# A nanobody against a Clostridium YlbF family regulator

The target is a YlbF family regulator from Clostridium, possibly a single domain of it. The site combines a helical surface with an adjoining loop. All structures and binding outcomes here are computational predictions, and none comes from an assay.

Target sequence: MTGGMYMKFELDDIKIVNVLKAVKNEYSNARTYYKQHIKEEERIGVSNPSELKELYNKLLQQAKQQGEFIKLNFIN

Starting nanobody: QVQLVESGGGLVQVGGSLRLSCVVSGSKFYLYAVGWYRQAPGKRREMVADIGVLGETKYAGSVKGRFTISRDNAKKTSYLQMNNVKPEDTGVYYCRLDADRDYWGQGTQVTVSS

The predicted pose of the binder on its target:
């Protein structure tokens, strides 16, 4: 019953900063690429910016639940 | 108790270089943006450079291309690399931590000589 179970990682705050930075940078690059390439066959190999936004916001939400990263904004 | 200590100030010749450091203790430094400000005699304190939690930077127009702000979260330190300094860069340089409230260092004097 757990064929889609969640994986958990223990990351200190400095590593979380690095992860958030990496995901946000990739989101920005992918968003720019998708604006320039509207055909799906041209987008193969480039992560979906909407999925990257969702990942970034989910990670940030979890970080904020610890009372941390209160000054960072979600991606809209 | 949050403490910010600037260092690296001193006398520097026009066109020279200087690196300022701001060491932060008593906080989770990596959670907060850091700014460098300066104040010349008779003038208001002004923003020089800012570095966000994720490393995004902003600069005053007067220092763009000459100054570089950076941070090292493991060392709880921000750096301001000042290159090609000019007489108008003379002043007391302060670091600011943008936390639950503003925290400021005591400042370090930079004097640019002809």
């Amino acid at each position: 019953m757990t064929g889609g179970m969640y994986m958990k990682f223990e990351l200190d705050d400095i590593k979380i900063v690095n992860v958030l930075k990496a995901v946000k940078n990739e989101y920005s690059n992918a968003r720019t690429y998708y604006k320039q390439h509207i055909k799906e066959e041209e987008r193969i190999g480039v992560s979906n910016p909407s999925e990257l936004k969702e990942l970034y916001n989910k990670l940030l939400q979890q970080a904020k639940q610890q009372g941390e990263f209160i000054k960072l904004n979600f991606i809209n | 108790q949050v403490q910010l200590v600037e260092s690296g100030g001193g006398l520097v010749q026009v066109g020279g270089s200087l690196r300022l450091s701001c060491v932060v203790s008593g906080s989770k430094f990596y959670l907060y943006a850091v700014g460098w400000y300066r104040q010349a005699p008779g003038k208001r304190r002004e923003m020089v450079a800012d570095i966000g939690v994720l490393g995004e930077t902003k600069y005053a127009g007067s220092v763009k291309g000459r100054f570089t702000i950076s941070r090292d979260n493991a060392k709880k330190t921000s750096y301001l690399q000042m290159n090609n300094v000019k007489p108008e860069d003379t002043g007391v340089y302060y670091c600011r931590l943008d936390a639950d409230r503003d925290y400021w260092g005591q400042g370090t004097q930079v004097t640019v000589s002809s």

Numbering runs sequentially along each chain and follows no antibody scheme. At the start, the binder's CDR1 meets target Asp13, Ile14, Glu68 and Phe69, its CDR2 meets target Tyr56 and Leu72, and Asp98 in its CDR3 forms a salt bridge with target Lys71. Every substitution is in the binder, and each variant is compared with the parent sequence, the best design up to that point.

## 1. A33P

Q: Ala33 in CDR1 has no lasting contact with the target. If the binder carried A33P, would its predicted binding get stronger?

A: Yes, it would get stronger. Pro33 rests against target Lys71, and binder Leu54 gains contact with target Leu20. The proline ring probably adds nonpolar surface and stiffens the loop. A33P is carried forward.

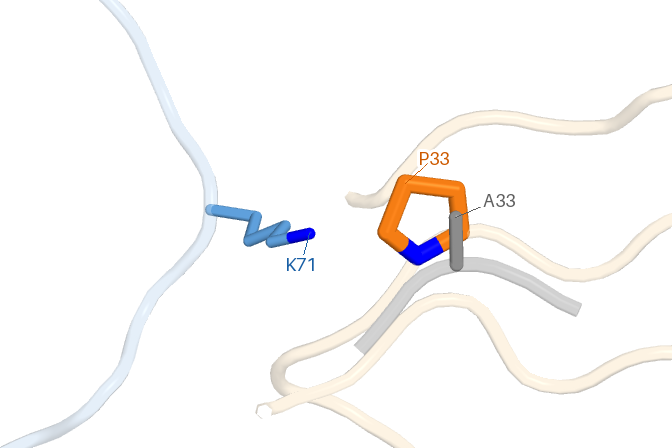
A33P beside target Lys71, with the old side chain gray, the new one orange and target residues blue. Each close-up shows one of several predicted models, with close polar atoms joined by dashes; the discussion ignores those that don't recur across predictions.

## 2. L54Y+E56D

Q: In CDR2, Leu54 lies against target Leu20, Lys21, Lys24, Tyr56 and Leu72, while Glu56 forms a salt bridge with target Lys24. Should I expect L54Y+E56D to leave binding intact, or change it?

A: Expect a change, much for the worse, with no reliable model of the complex. Tyrosine's hydroxyl may suit this largely nonpolar pocket badly, but the two substitutions are not separated here.

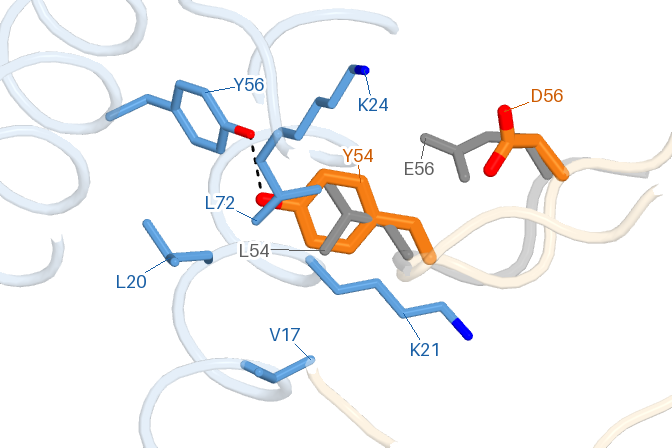
L54Y+E56D with target Val17, Leu20, Lys21, Lys24, Tyr56 and Leu72.

## 3. L54G

Q: L54G removes the leucine side chain from that same pocket. Is this variant a poorer predicted binder than the parent sequence?

A: Yes, far poorer, and no convincing binding arrangement emerges. Glycine presumably leaves the pocket empty and loosens CDR2.

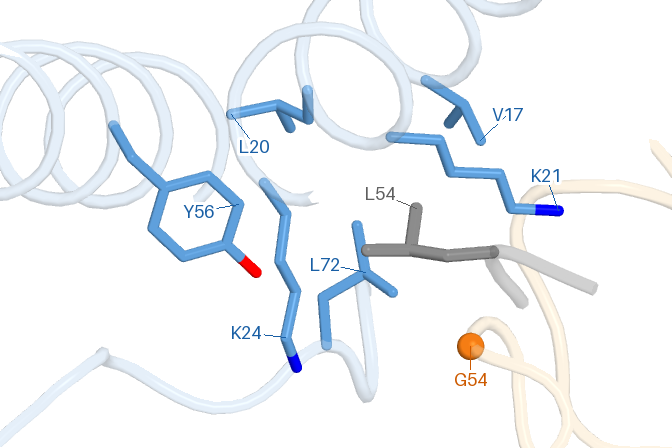
L54G with target Val17, Leu20, Lys21, Lys24, Tyr56 and Leu72.

## 4. Y30N+E56W

Q: Tyr30 in CDR1 touches target Asp13 and Ile14, and binder Glu56 pairs with target Lys24. Would Y30N+E56W strengthen predicted binding?

A: No, it would weaken greatly, leaving the binder's placement uncertain. Asparagine is polar, and tryptophan is bulky and cannot form a salt bridge. Either or both could be responsible.

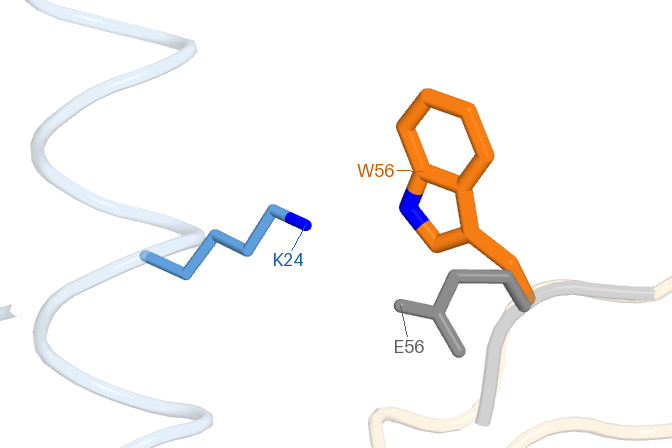
E56W near target Lys24, with the variant laid onto the earlier design's pose.

## 5. V53M+L54W

Q: Val53 in CDR2 contacts target Val17, Lys71 and Leu72, and its neighbor Leu54 occupies the pocket. Should I expect V53M+L54W to preserve binding, or change it?

A: Expect a large change for the worse, without a trustworthy bound model. Enlarging both neighbors may overcrowd the site, though neither can be singled out.

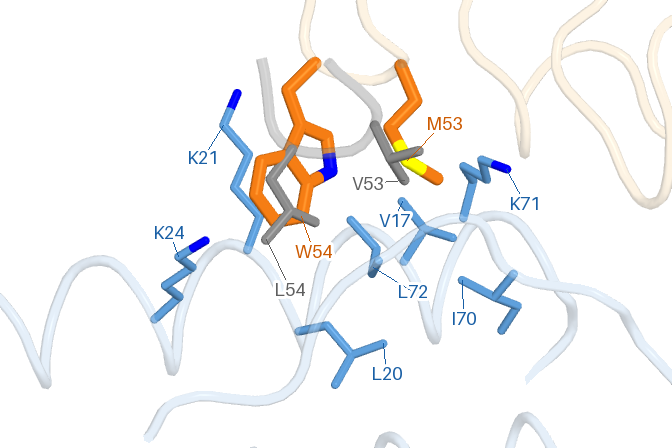
V53M+L54W with target Val17, Leu20, Lys21, Lys24, Ile70, Lys71 and Leu72.

## 6. Y30V+L54M

Q: Binder Tyr30 sits against target Asp13 and Ile14, and binder Leu54 in the pocket around target Leu20. Is Y30V+L54M a poorer predicted binder than the parent sequence?

A: No, it is about equivalent, and the parent stays. Val30 keeps tyrosine's contacts and adds target Val17. Met54 loses target Lys24 but makes a backbone hydrogen bond with target Lys21. Binder Lys28 loses a salt bridge to target Asp13. Both positions seem to accept another moderately sized nonpolar residue.

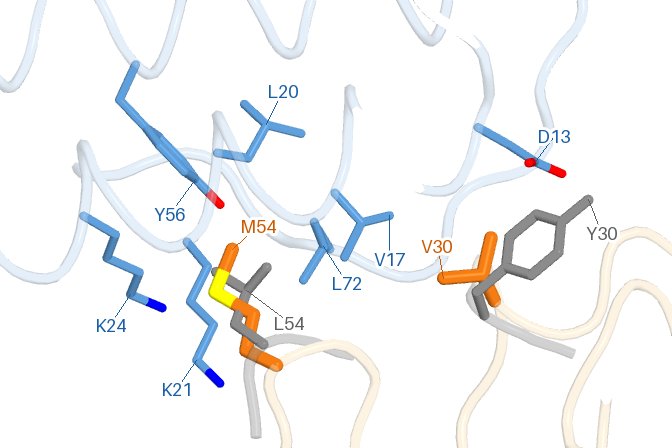
Y30V+L54M with target Asp13, Val17, Leu20, Lys21, Lys24, Tyr56 and Leu72.

## 7. L31F+L54F

Q: Leu31 in CDR1 touches target Ile70 and hydrogen-bonds to target Lys71, backbone to backbone. Binder Leu54 holds its pocket. With L31F+L54F, would predicted binding get stronger?

A: Yes, it would. Phe31 retains those interactions and also reaches target Asp13 and Val17. Phe54 keeps leucine's contacts, adding target Val17 and a backbone hydrogen bond with target Lys21, while binder Val53 loses target Val17. The rings probably fill the nonpolar surface more completely, but their separate contributions are unknown. Both are carried forward.

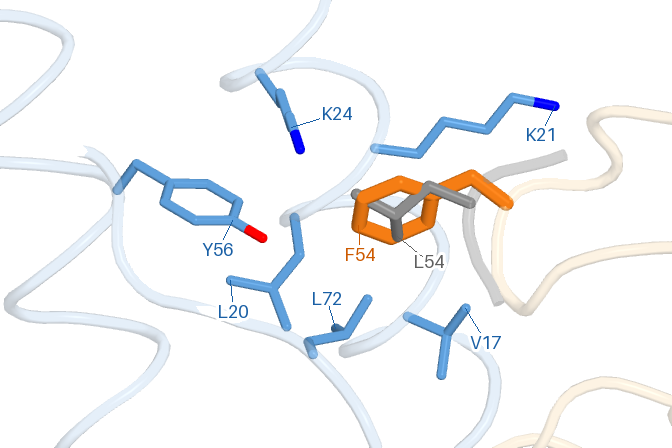
L54F with target Val17, Leu20, Lys21, Lys24, Tyr56 and Leu72.

## 8. E56D

Q: In the current parent sequence, binder Glu56 no longer holds a steady target contact. Should I expect E56D to leave binding intact, or change it?

A: Expect it to stay intact. Asp56 keeps the charge and also makes no lasting contact, and it is not adopted here. This hints that tyrosine caused the loss in variant 2, although that parent still had the salt bridge to target Lys24.

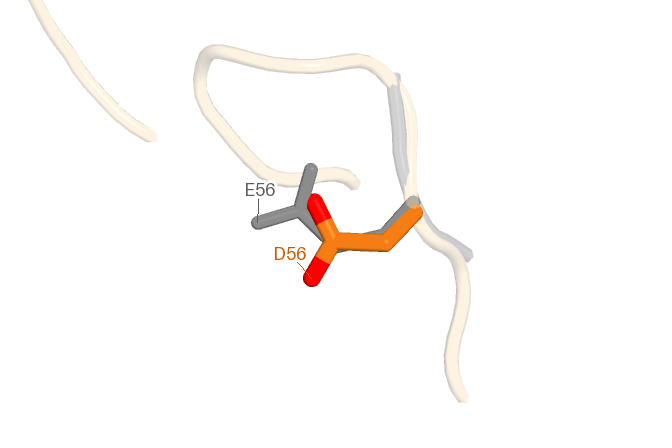
E56D, with no target residue close enough to be drawn.

## 9. F54K

Q: Binder Phe54 contacts target Val17, Leu20, Lys21, Lys24, Tyr56 and Leu72. Is F54K a poorer predicted binder than the parent sequence?

A: Yes, much poorer, and the complex cannot be modelled reliably. Lysine would bring a positive charge into a nonpolar pocket already bordered by target lysines, which probably explains the loss.

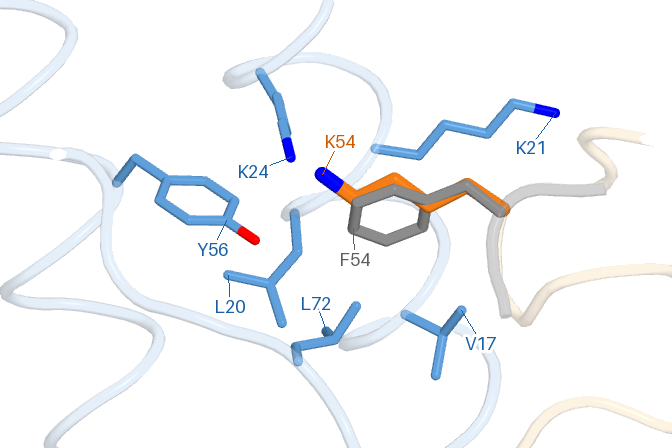
F54K laid onto the earlier design's pose, with target Val17, Leu20, Lys21, Lys24, Tyr56 and Leu72.

## 10. P33A+V34I

Q: In CDR1, Pro33 leans on target Lys71, while Val34 has no regular partner on the target. Would P33A+V34I strengthen predicted binding?

A: No, it would weaken instead. Neither Ala33 nor Ile34 engages the target steadily. Losing proline is the likely cause, since this reverses variant 1.

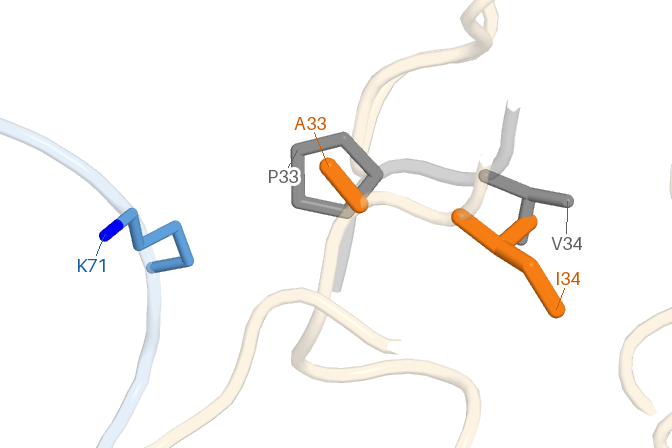
P33A+V34I with target Lys71.

## 11. V34I

Q: V34I alone enlarges a binder residue that has no lasting target contact. Should I expect it to leave binding intact, or change it?

A: Expect it to stay intact. Ile34 makes no steady contact either and is not kept. This points to P33A as the source of the previous loss.

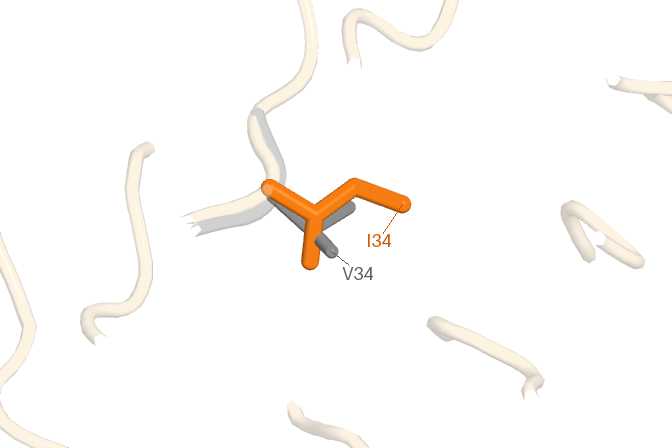
V34I, with no target residue near enough to be drawn.

## 12. Y30A+V34I

Q: Binder Tyr30 hydrogen-bonds to target Asp13 and lies against it and Ile14, while binder Val34 stays clear. Is Y30A+V34I a poorer predicted binder than the parent sequence?

A: No, it is about equivalent, so the parent remains. Ala30 still touches both target residues, without the hydrogen bond, and Ile34 stays clear. Binder Lys28 loses its salt bridge to target Asp13, but Phe31 gains target Ile16, and Val53 gains target Val17 and Lys71. The gains may offset the losses.

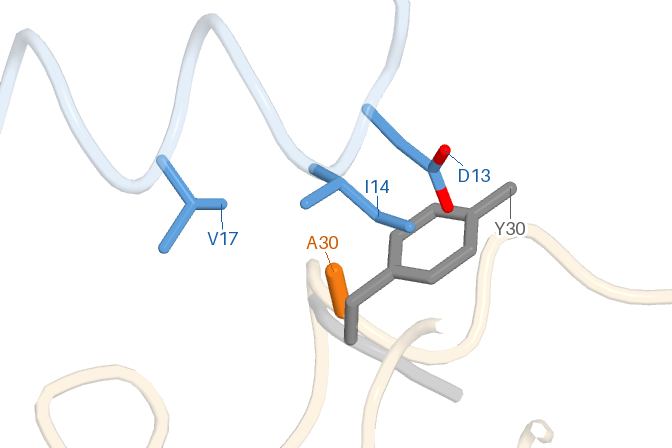
Y30A with target Asp13, Ile14 and Val17.

## 13. Y30A+E56D

Q: Binder Tyr30 has those same interactions with target Asp13 and Ile14, and binder Glu56 has no steady partner. With Y30A+E56D, would predicted binding get stronger?

A: Yes, it would get stronger. Ala30 touches only target Ile14, and Asp56 has no lasting contact. Binder Phe31 gains target Ile16, and Val53 gains target Val17. Binder Tyr32 moves its hydrogen bond from the backbone of target Phe69 to Glu68, while binder Lys28 loses its salt bridge to target Asp13.

A smaller residue 30 may let CDR1 settle differently. However, neither substitution helped in variants 8 and 12, and the contacts do not explain why the pair does. Both are carried forward.

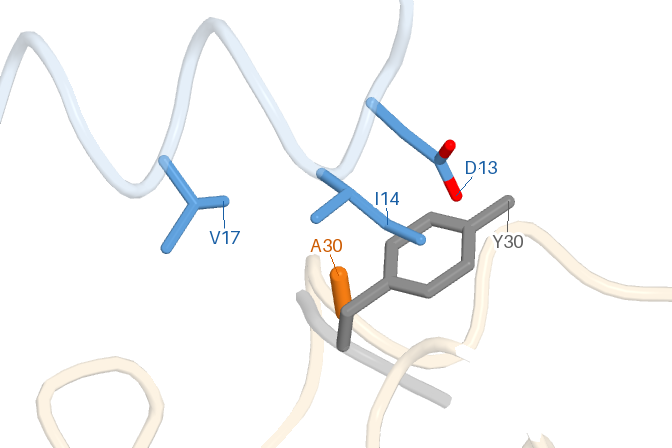
Y30A with target Asp13, Ile14 and Val17.

## 14. S27V+Y32R

Q: In CDR1, Ser27 only grazes target Glu68, while Tyr32 hydrogen-bonds to it and rests against target Lys71. Should I expect S27V+Y32R to preserve binding, or change it?

A: Expect a change for the worse. Val27 has no steady contact, and Arg32 turns to target Phe69, touching it and hydrogen-bonding to its backbone. Binder Lys28 trades its backbone hydrogen bond with target Glu68 for a salt bridge, and Ala30 gains a backbone bond with target Asp13. Binder Ala99 loses its backbone bond with target Lys71. A looser hold on that lysine may be the cost, though neither substitution is isolated.

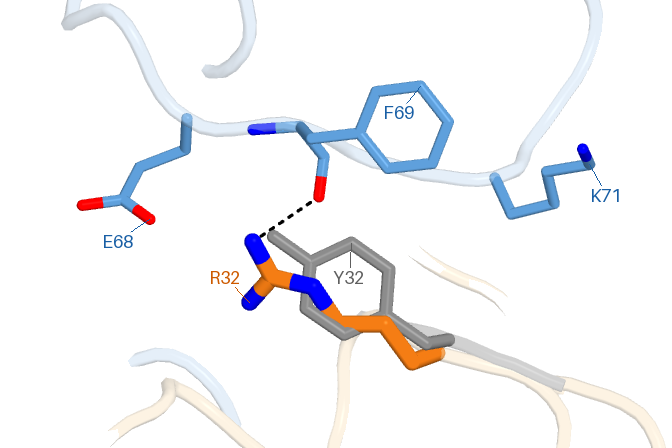
Y32R with target Glu68, Phe69 and Lys71.

## 15. V53E

Q: Binder Val53 nestles against target Val17, Lys71 and Leu72. Is V53E a poorer predicted binder than the parent sequence?

A: Yes, a poorer binder. Glu53 keeps only target Leu72 and forms no salt bridge with target Lys71. Binder Lys28 and Tyr32 lose their hydrogen bonds with target Glu68, and Phe31 loses its backbone bond with target Lys71. Binder Tyr32 and Asp100 engage target Phe69 instead. A charge in this nonpolar spot probably disturbs the wider fit.

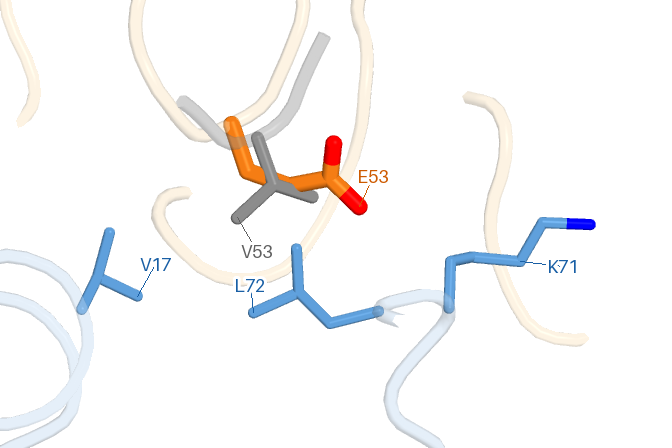
V53E with target Val17, Lys71 and Leu72.

## 16. F29N

Q: Phe29 in CDR1 just brushes target Asp13. If the binder carried F29N, would predicted binding get stronger?

A: No, it would weaken instead. Asn29 has the same marginal contact. Binder Lys28 loses its backbone hydrogen bond with target Glu68, while binder Tyr32 and Asp100 pick up target Phe69. Direct contact does not explain the loss, so phenylalanine may be supporting the shape of CDR1.

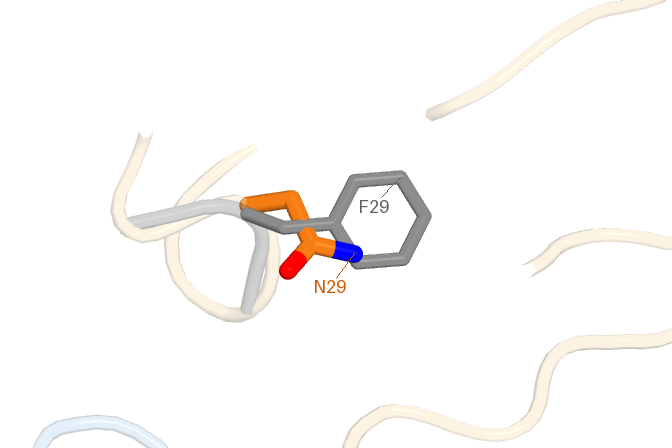
F29N, with no target residue close enough to be drawn.

## 17. K58E

Q: Lys58 in CDR2 has no lasting target contact. Should I expect the charge reversal K58E to leave binding intact, or change it?

A: Expect it to stay intact. Glu58 also stays off the target, so its charge appears to matter little. It is not kept.

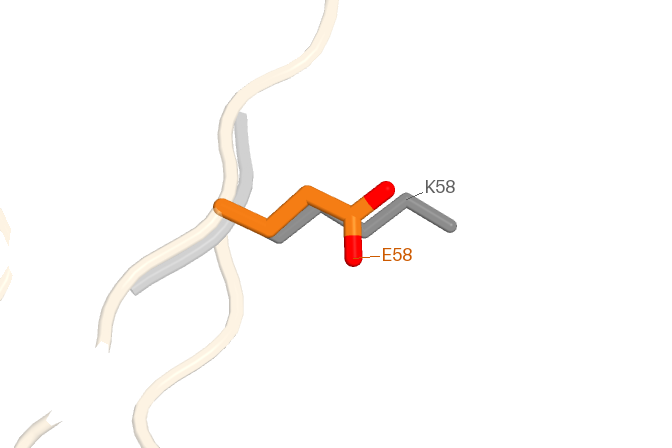
K58E, with no target residue near enough to be drawn.

## The best design

Variant 13, carrying Y30A+L31F+A33P+L54F+E56D, is the best overall. It is predicted to bind far better than the starting nanobody, and its interface is modelled with confidence.

Final sequence: QVQLVESGGGLVQVGGSLRLSCVVSGSKFAFYPVGWYRQAPGKRREMVADIGVFGDTKYAGSVKGRFTISRDNAKKTSYLQMNNVKPEDTGVYYCRLDADRDYWGQGTQVTVSS

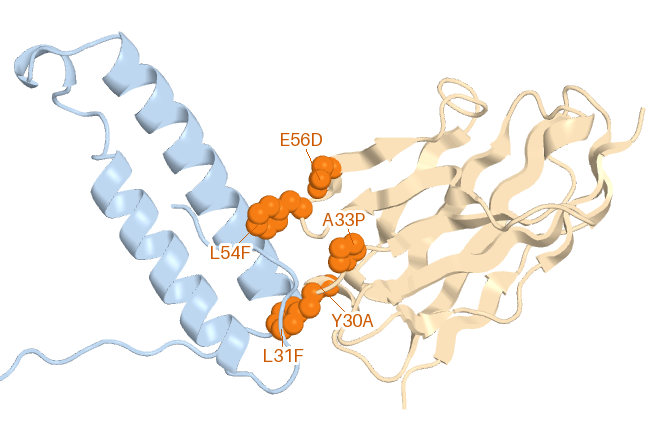
The final complex, with the target pale blue, the binder pale orange and side chains that differ from the start as orange spheres.

## What this target wants from a binder

The predictions favor a nonpolar core built from CDR1 and CDR2. Binder position 54 fills the pocket formed by target Val17, Leu20, Lys21, Lys24, Tyr56 and Leu72. The best design has phenylalanine there, and leucine and methionine also appear workable. Phe31 covers target Asp13, Ile16, Val17, Glu68 and Ile70, while the compact Val53 fits between target Val17, Lys71 and Leu72.

The models also favor a firm hold on the target's loop. Target Lys71 receives side-chain contact from binder Tyr32 and Pro33, backbone hydrogen bonds from Phe31 and Ala99, and a salt bridge from Asp98. Binder Lys28 and Tyr32 hydrogen-bond to target Glu68. Binder position 30 can be as small as alanine, and positions 34, 56 and 58 tolerate V34I, E56D and K58E.

The predictions argue against glycine or lysine at binder position 54, glutamate at 53, asparagine at 29 and a return to alanine at 33. Tyrosine or tryptophan at 54 and arginine at 32 also look unfavorable, but each appears only alongside another substitution.